Researcher: The target is a zinc ribbon domain-containing protein from Chryseobacterium.

Target sequence: MDQEVIDYIRNYFGNLMTDDEQSALKYHMYTSKTSEDSQMRRMMIERGWINQDPEVMKLLKNGYEEFEQNTMKRIMTETPEKIFFNNCPECGKLARTPLAKQCRHCGHSWRDE

Starting minibinder: FNFGRDSAEFDGEVEPPDSEILEFMRSFTLRELVTLLRDIRNRPGSPRPRRLLLRLLRRNFPSVDAADAAD

Predicted complex (target, then binder):
């Protein structure tokens, strides 16, 4: 799956992830910004924002990139109808956001449509 | 005047100072800050840090609410 499509789904349709997948995404996001012994990380663990359950860690066992690919493939397999792909009506390429009214690729605008 | 009698105001003994929290928040993109905002807002069981973190986030990154609403 193209990284552009993965980024689009992750950024705008993250509600389609399971609770364990959301926890794995947050684990990666939060631990990449904190050291293991920081007060910030300990707070996040104590509040349950960082989830270290075996089921969550299993999703990340082969790294974040593989986790992200597997998650997006699952979403497209199980709930493809829940994603709005905002493709440019002129060039057919995916817009930056679901609500964009101008194509980032060819510049075509569809605000009046 | 009974200043300093606020011993029951917070339940979290592991609370970083505001400057550490702000430095952490500055390491995120606006998109990642929206994810953080939603996690702070939607995680039940942390009402005190939730309110303090929301105020700190919104005061220092005022575009985060508009970015959240655009979704």

Modeller: Every structure and effect here is a computed prediction, not a measurement.

Researcher: The first trial changes binder glycine 45, a loop residue without steady target contact, to isoleucine. How's predicted binding affected?

Modeller: It isn't, really, so the start remains the working design. Ile45 rests against target Trp49, but binder Glu15 loses its salt bridge to target Arg47.

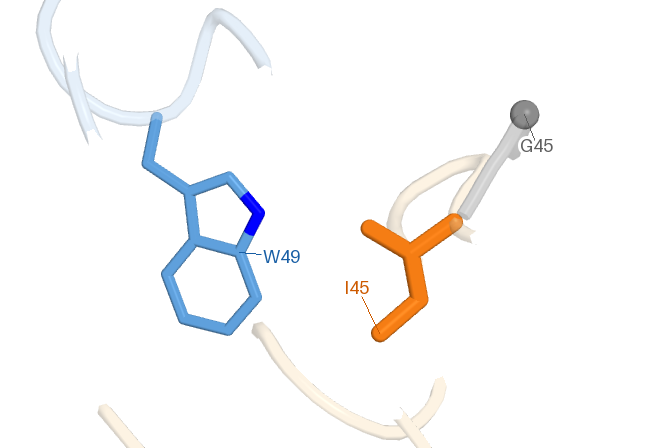
Glycine 45 to isoleucine beside target Trp49, with the old residue gray, the new orange and the target blue. Only one of the repeated predictions is pictured each time, with dashes for its possible hydrogen bonds; the text goes by what most predictions agree on, which may be fewer bonds.

Researcher: Now pair that mutation with aspartate 71 to glutamine. Asp71 grazes target Asn11 and Tyr12. Can this variant out-bind the working design?

Modeller: Yes, it's predicted to, and both mutations carry forward. Ile45 meets target Met43 and Trp49, while Gln71 grazes target Asn11. Binder Val14 and Pro44 gain backbone hydrogen bonds to target Gln39 and Trp49, respectively. Since Ile45 alone tied, Gln71 seems to contribute, though its contacts don't explain how.

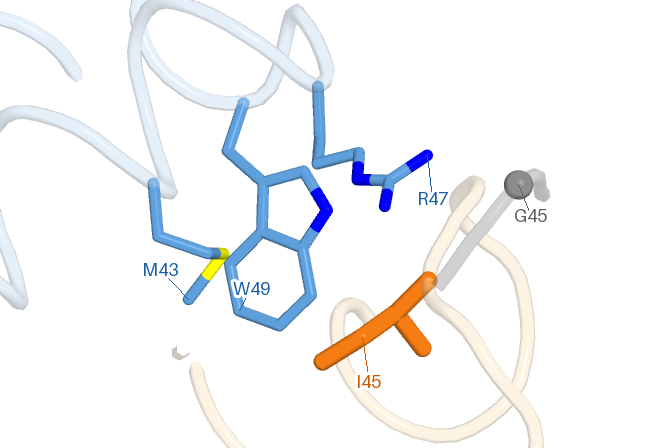
Glycine 45 to isoleucine near target Met43, Arg47 and Trp49, with the old binder overlaid on the new pose.

Researcher: Binder Glu32 touches target Met29 and forms a salt bridge with Lys33. Would changing glutamate 32 to aspartate make it bind less well?

Modeller: Yes, far less well in the prediction, with no reliable placement. The charge is retained, so shorter reach or poorer helix formation may be responsible.

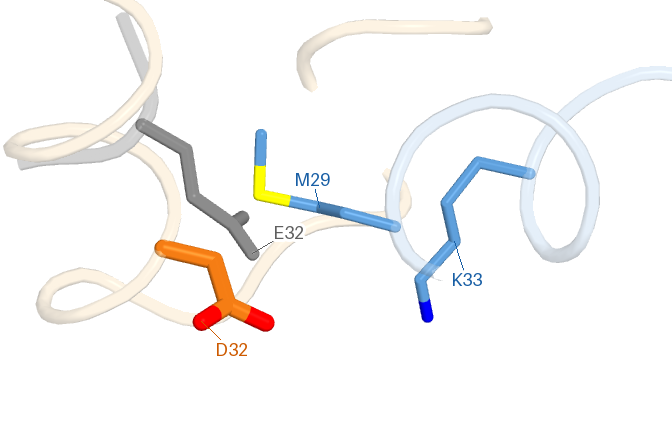
Glutamate 32 to aspartate near target Met29 and Lys33.

Researcher: Binder Glu13 pairs with target Arg42, and Pro44 bonds to target Trp49. Does glutamate 13 to arginine, with proline 44 to isoleucine, sacrifice binding strength?

Modeller: Yes, predicted strength drops. Arg13 only brushes target Glu46, and Ile44 target Lys26 and Gly48. Losing either the salt bridge or the backbone bond could explain it.

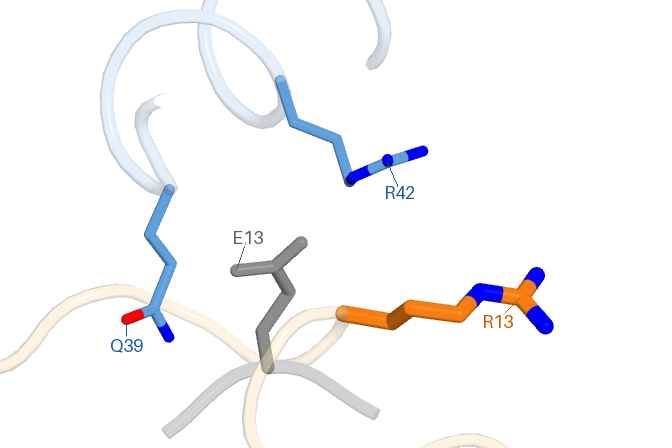
Glutamate 13 to arginine near target Gln39 and Arg42.

Researcher: Binder Pro16, in a loop, lies against target Gln39. How does proline 16 to glutamine look for binding?

Modeller: Poor; modelled binding deteriorates sharply. Gln16 hardly reaches target Gln39 and Met40, and the backbone bonds from binder Val14 and Pro44 disappear. Proline's rigid ring probably holds this loop in position.

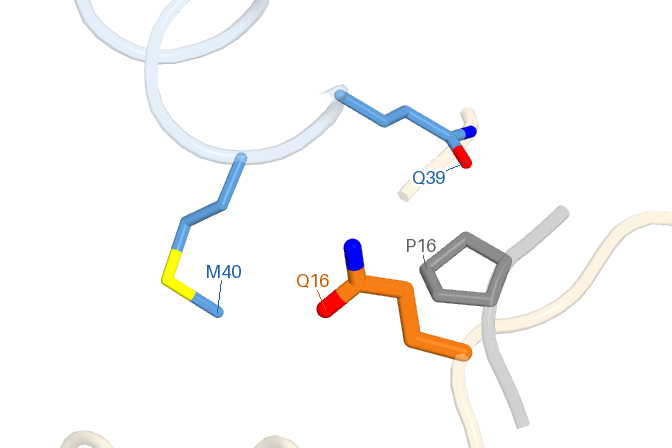
Proline 16 to glutamine near target Gln39 and Met40.

Researcher: Binder Asp39, on a helix, forms a salt bridge with target Lys26, hydrogen-bonds to Tyr30 and touches Trp49. Characterise aspartate 39 to isoleucine together with glutamate 13 to leucine, which replaces target Arg42's partner.

Modeller: Very unfavourable: predicted binding suffers greatly. The binder shifts, putting Ile39 against target Met17, Gln22, Leu25 and Lys26, and Leu13 against target Glu46. Nonpolar contacts apparently cannot replace the charge pairs, though the mutations' effects aren't separated.

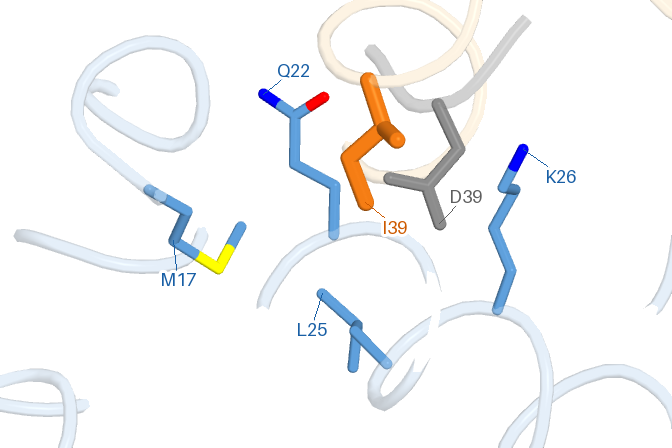
Aspartate 39 to isoleucine near target Met17, Gln22, Leu25 and Lys26, with the old binder overlaid on the new pose.

Researcher: Binder Leu36 sits against target Tyr30, and Ser46 hydrogen-bonds to target Arg47. How's binding affected by leucine 36 to lysine plus serine 46 to aspartate?

Modeller: Very negatively, in a prediction that leaves the binder's position uncertain. Burying a charge against the aromatic ring may be costly, but Asp46 could also contribute.

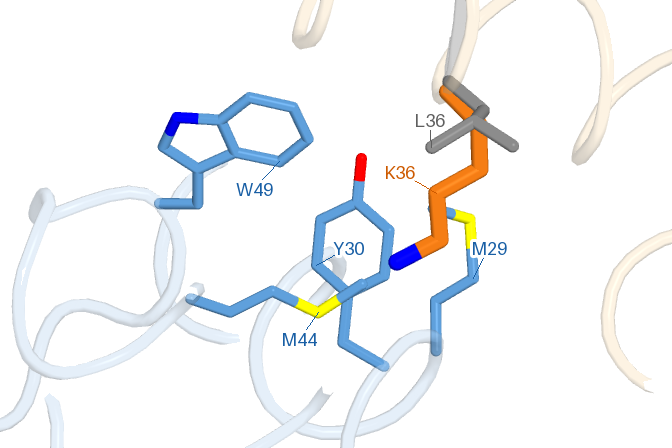
Leucine 36 to lysine, overlaid on the earlier pose, near target Met29, Tyr30, Met44 and Trp49.

Researcher: Binder Ser27 makes a backbone hydrogen bond to target Lys33, while Pro16 contacts target Gln39. Can proline 16 to asparagine with serine 27 to glutamate out-bind the working design?

Modeller: No, it's predicted to fall far short, without a dependable pose. That fits a need for rigidity at binder position 16, although Glu27 may share the blame.

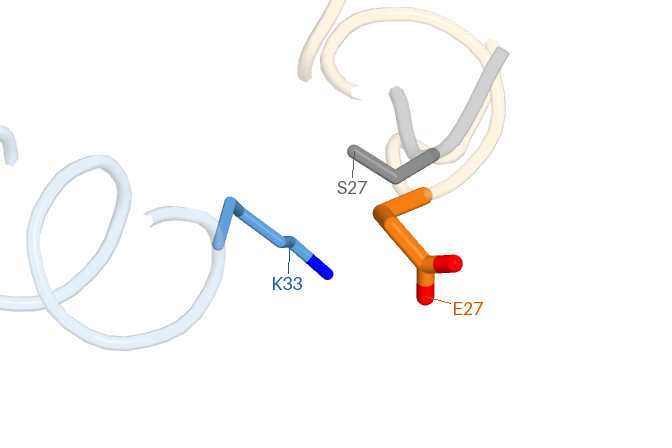
Serine 27 to glutamate beside target Lys33.

Researcher: Binder Phe1 has no lasting contact, while Pro44 has its bond to target Trp49. Would a variant with phenylalanine 1 to glycine and proline 44 to tryptophan bind less well?

Modeller: Yes, much less well, as modelled. Neither new residue holds the target, and binder Asp39 and Arg43 stop packing against target Trp49. Replacing proline may disturb that loop's shape.

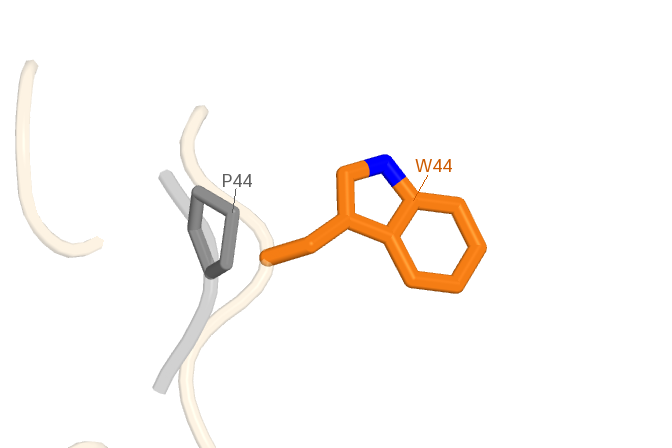
Proline 44 to tryptophan, with the old binder overlaid on the new pose and no target residue nearby.

Researcher: Binder Arg31 touches target Asn11. Does arginine 31 to histidine, with proline 16 to serine beside target Gln39, sacrifice strength?

Modeller: Yes, computed strength is sacrificed. His31 contacts target Asn11 and hydrogen-bonds to Tyr12, but Ser16 has no steady partner and the binder shifts. A looser loop is again plausible.

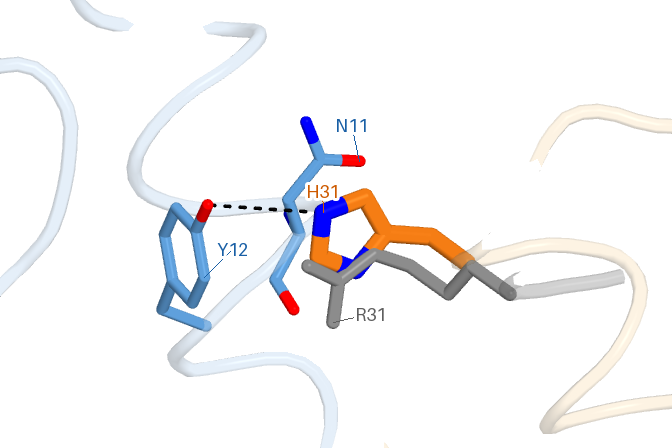
Arginine 31 to histidine near target Asn11 and Tyr12.

Researcher: Binder Phe28 nestles among target Met29, Tyr30 and Lys33, sharing that tyrosine with binder Leu36. How does phenylalanine 28 to glutamine plus leucine 36 to phenylalanine look?

Modeller: Poor; predicted binding deteriorates. Phe36 reaches target Tyr30, Met40 and Trp49, but Gln28 only skims target Met29 and Lys33. The added ring may not compensate for the one removed.

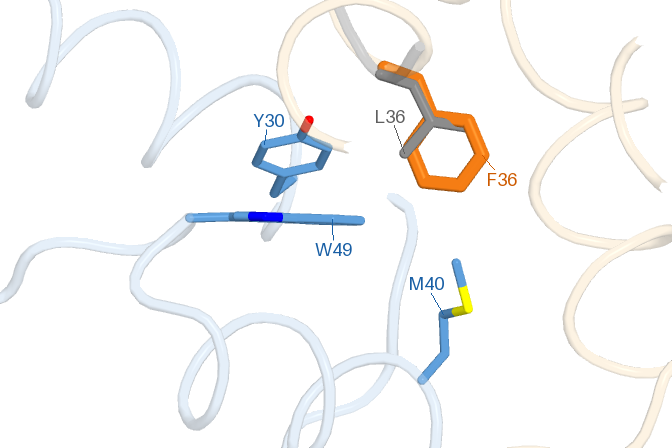
Leucine 36 to phenylalanine near target Tyr30, Met40 and Trp49.

Researcher: Binder Asp39 engages target Lys26 and Tyr30, and both it and Ile40 touch target Trp49. Characterise aspartate 39 to isoleucine with isoleucine 40 to valine.

Modeller: Strongly unfavourable for predicted binding, and no trustworthy pose emerges. Both Ile39 variants fare badly, suggesting that aspartate's polar bonds matter, though neither isolates it.

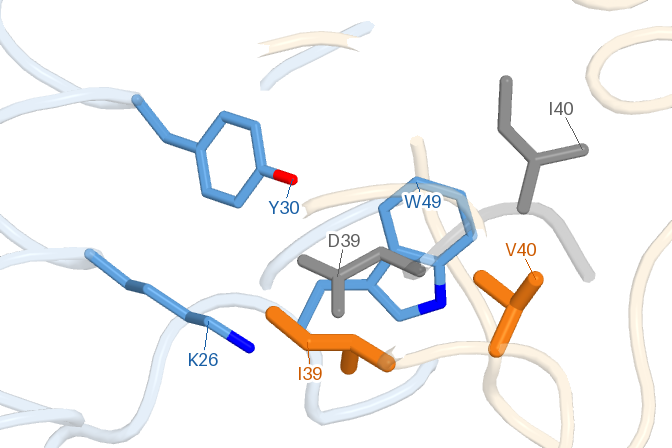
Aspartate 39 to isoleucine and isoleucine 40 to valine, overlaid on the earlier pose, near target Lys26, Tyr30 and Trp49.

Researcher: Binder Ile21 and Pro49, both in helices, currently lack steady contacts. How's binding affected by isoleucine 21 to valine plus proline 49 to leucine?

Modeller: Positively, by prediction, so both join the working design. Val21 grazes target Met40, Leu49 packs against target Met43, and binder Val14 settles onto target Gln39, Arg42 and Met43. Better nonpolar coverage of that methionine may outweigh the packing lost by binder Leu36 and Ile40.

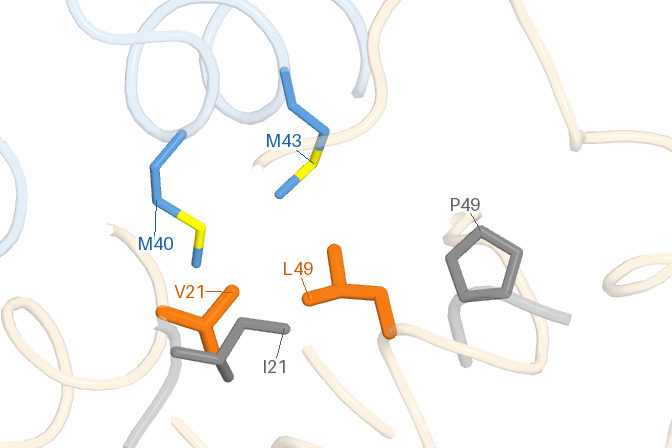
Isoleucine 21 to valine and proline 49 to leucine near target Met40 and Met43.

Researcher: Binder Asp18 also lacks a steady partner. Can the aspartate 18 to alanine variant out-bind the working design?

Modeller: Yes, it's expected to, and the mutation stays. Ala18 makes no steady contact either, but binder Glu20 gains a hydrogen bond to target Ser38, and binder Leu36 returns to target Tyr30. Binder Glu32 loses its salt bridge. The benefit looks indirect, perhaps through alanine's preference for helices.

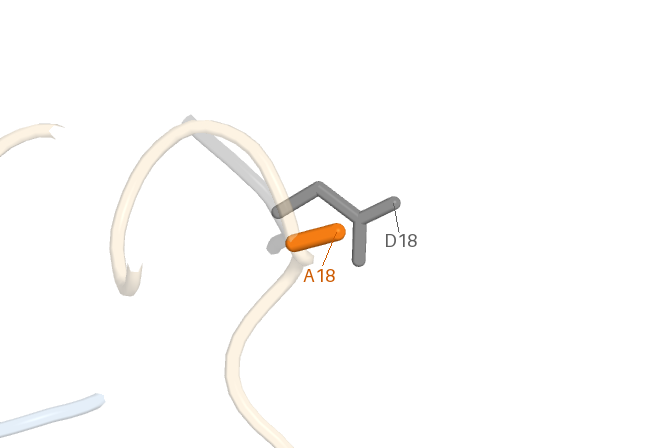
Aspartate 18 to alanine, with no target residue close enough to draw.

Researcher: Binder Glu32 still touches target Met29, and Asp39 target Lys26, Tyr30 and Trp49. Would changing both glutamate 32 and aspartate 39 to tryptophan weaken binding?

Modeller: Yes, predicted binding is far weaker, with no settled placement. Two bulky rings may crowd this helix face while removing its attraction to the target's lysines.

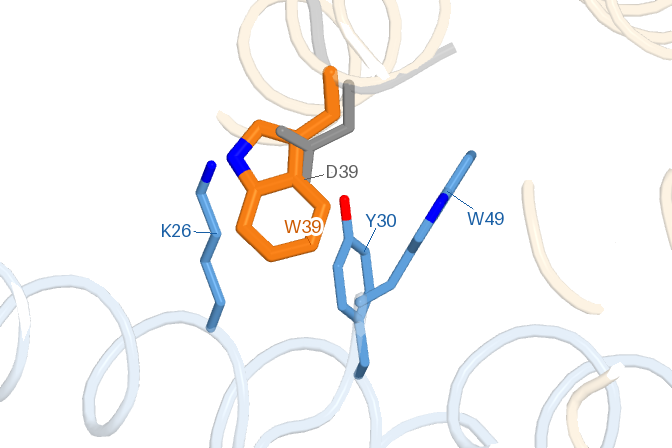
Aspartate 39 to tryptophan, overlaid on the earlier pose, near target Lys26, Tyr30 and Trp49.

Researcher: Binder Arg43 lies against target Trp49 and bonds to the backbone of Gly48 and Trp49, despite the nearby positive Lys26. Does arginine 43 to proline sacrifice strength when that lysine's binder partner also changes, from aspartate 39 to alanine?

Modeller: Yes, a great deal of predicted strength. Ala39 keeps only target Trp49, and Pro43 has no lasting contact. Losing both residues' polar bonds is the likely cause.

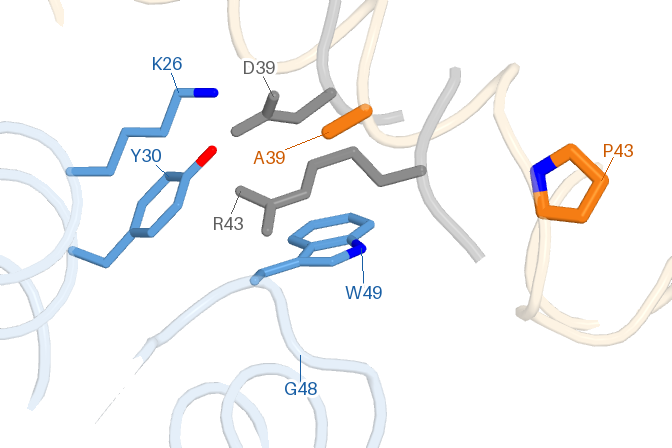
Aspartate 39 to alanine and arginine 43 to proline near target Lys26, Tyr30, Gly48 and Trp49.

Researcher: Binder Pro17 touches target Gln39, and Glu32 target Met29. How does proline 17 to isoleucine with glutamate 32 to valine look?

Modeller: Poor; computed binding declines. Val32 contacts target Met29 and Tyr30, but the pose moves, Ile17 disengages, and binder Val14 leaves target Gln39 and Met43. This proline may also brace the loop.

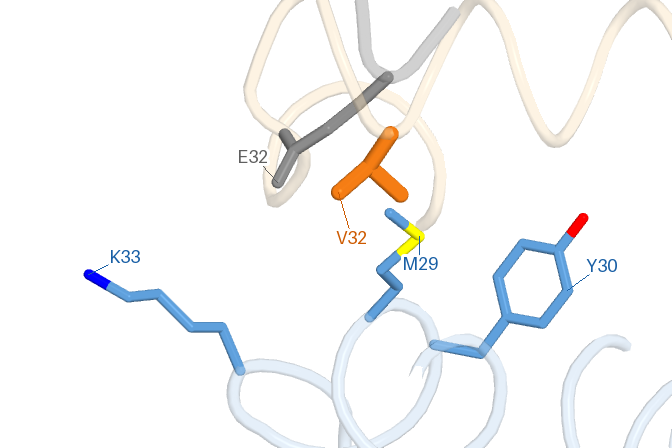
Glutamate 32 to valine near target Met29, Tyr30 and Lys33.

Researcher: Characterise phenylalanine 28 to leucine with glutamate 32 to methionine. Both old residues touch target Met29, and the ring also meets target Tyr30 and Lys33.

Modeller: Unfavourable: modelled binding suffers. Met32 retains target Met29, but Leu28 keeps only target Lys33. Like glutamine, leucine seems unable to cover the same surface as the ring.

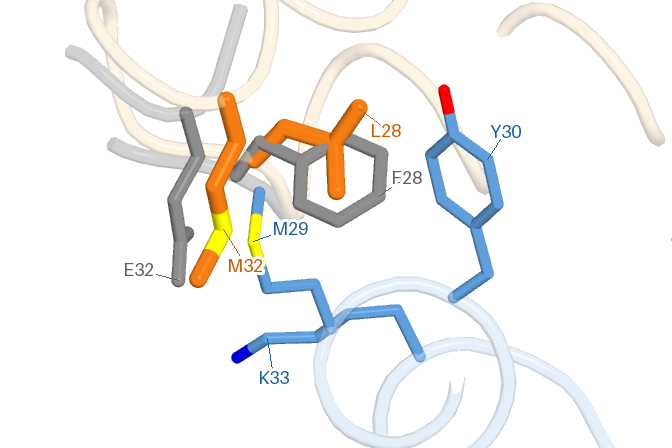
Phenylalanine 28 to leucine and glutamate 32 to methionine near target Met29, Tyr30 and Lys33.

Researcher: Binder Arg43 bonds to the target backbone at Gly48 and Trp49. How's binding affected by arginine 43 to lysine?

Modeller: Negatively, in the prediction. Lys43 touches both target residues but hydrogen-bonds only to Gly48. With charge unchanged, arginine's broad, branched tip probably makes the difference.

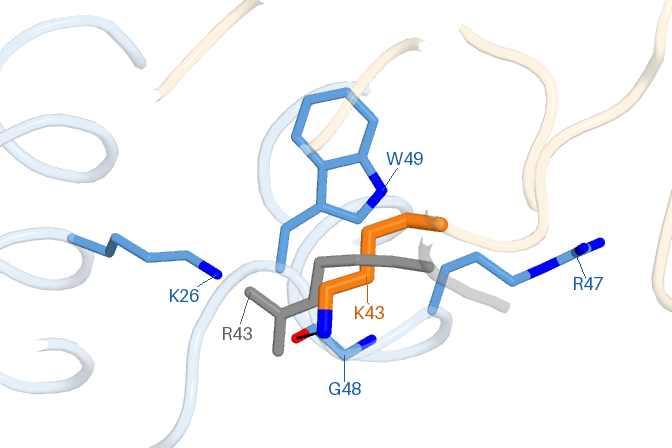
Arginine 43 to lysine near target Lys26, Arg47, Gly48 and Trp49.

Researcher: Which design is best overall?

Modeller: The one combining glycine 45 to isoleucine, aspartate 71 to glutamine, isoleucine 21 to valine, proline 49 to leucine and aspartate 18 to alanine. It's predicted to bind far better than the start, with a confidently modelled interface.

Its sequence: FNFGRDSAEFDGEVEPPASEVLEFMRSFTLRELVTLLRDIRNRPISPRLRRLLLRLLRRNFPSVDAADAAQ

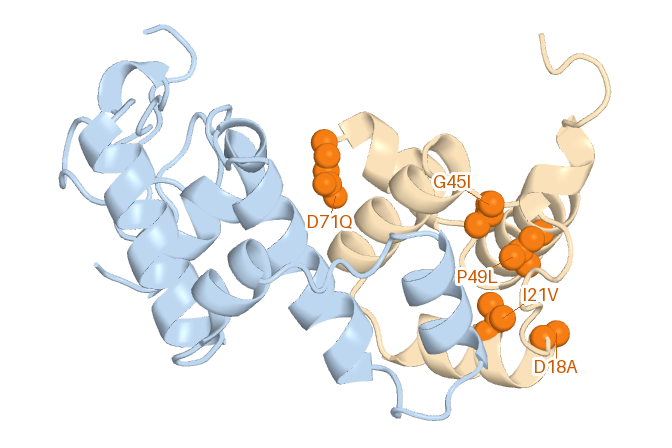
The final complex, with the target pale blue, the binder pale orange and the mutated side chains as orange spheres.

Researcher: What does this target want from a binder?

Modeller: The predictions favor nonpolar cover for its methionines and aromatic rings: binder Phe24, Phe28 and Leu36 around target Tyr30, binder Ile40 and Ile45 on target Trp49, and binder Val14, Ile45 and Leu49 on target Met43. They also favor specific polar partners, with binder Asp39 facing target Lys26 and Tyr30, and binder Arg43 holding the target's loop backbone.

Within the binder, they favor glutamate at 32, alanine at 18 and prolines at 16, 17 and 44. They disfavor shortening Glu32 or substituting lysine for Arg43, even though charge is preserved. On the less certain evidence of paired mutations, they also disfavor losing the ring at 28, placing a charge at 36 or making 39 nonpolar.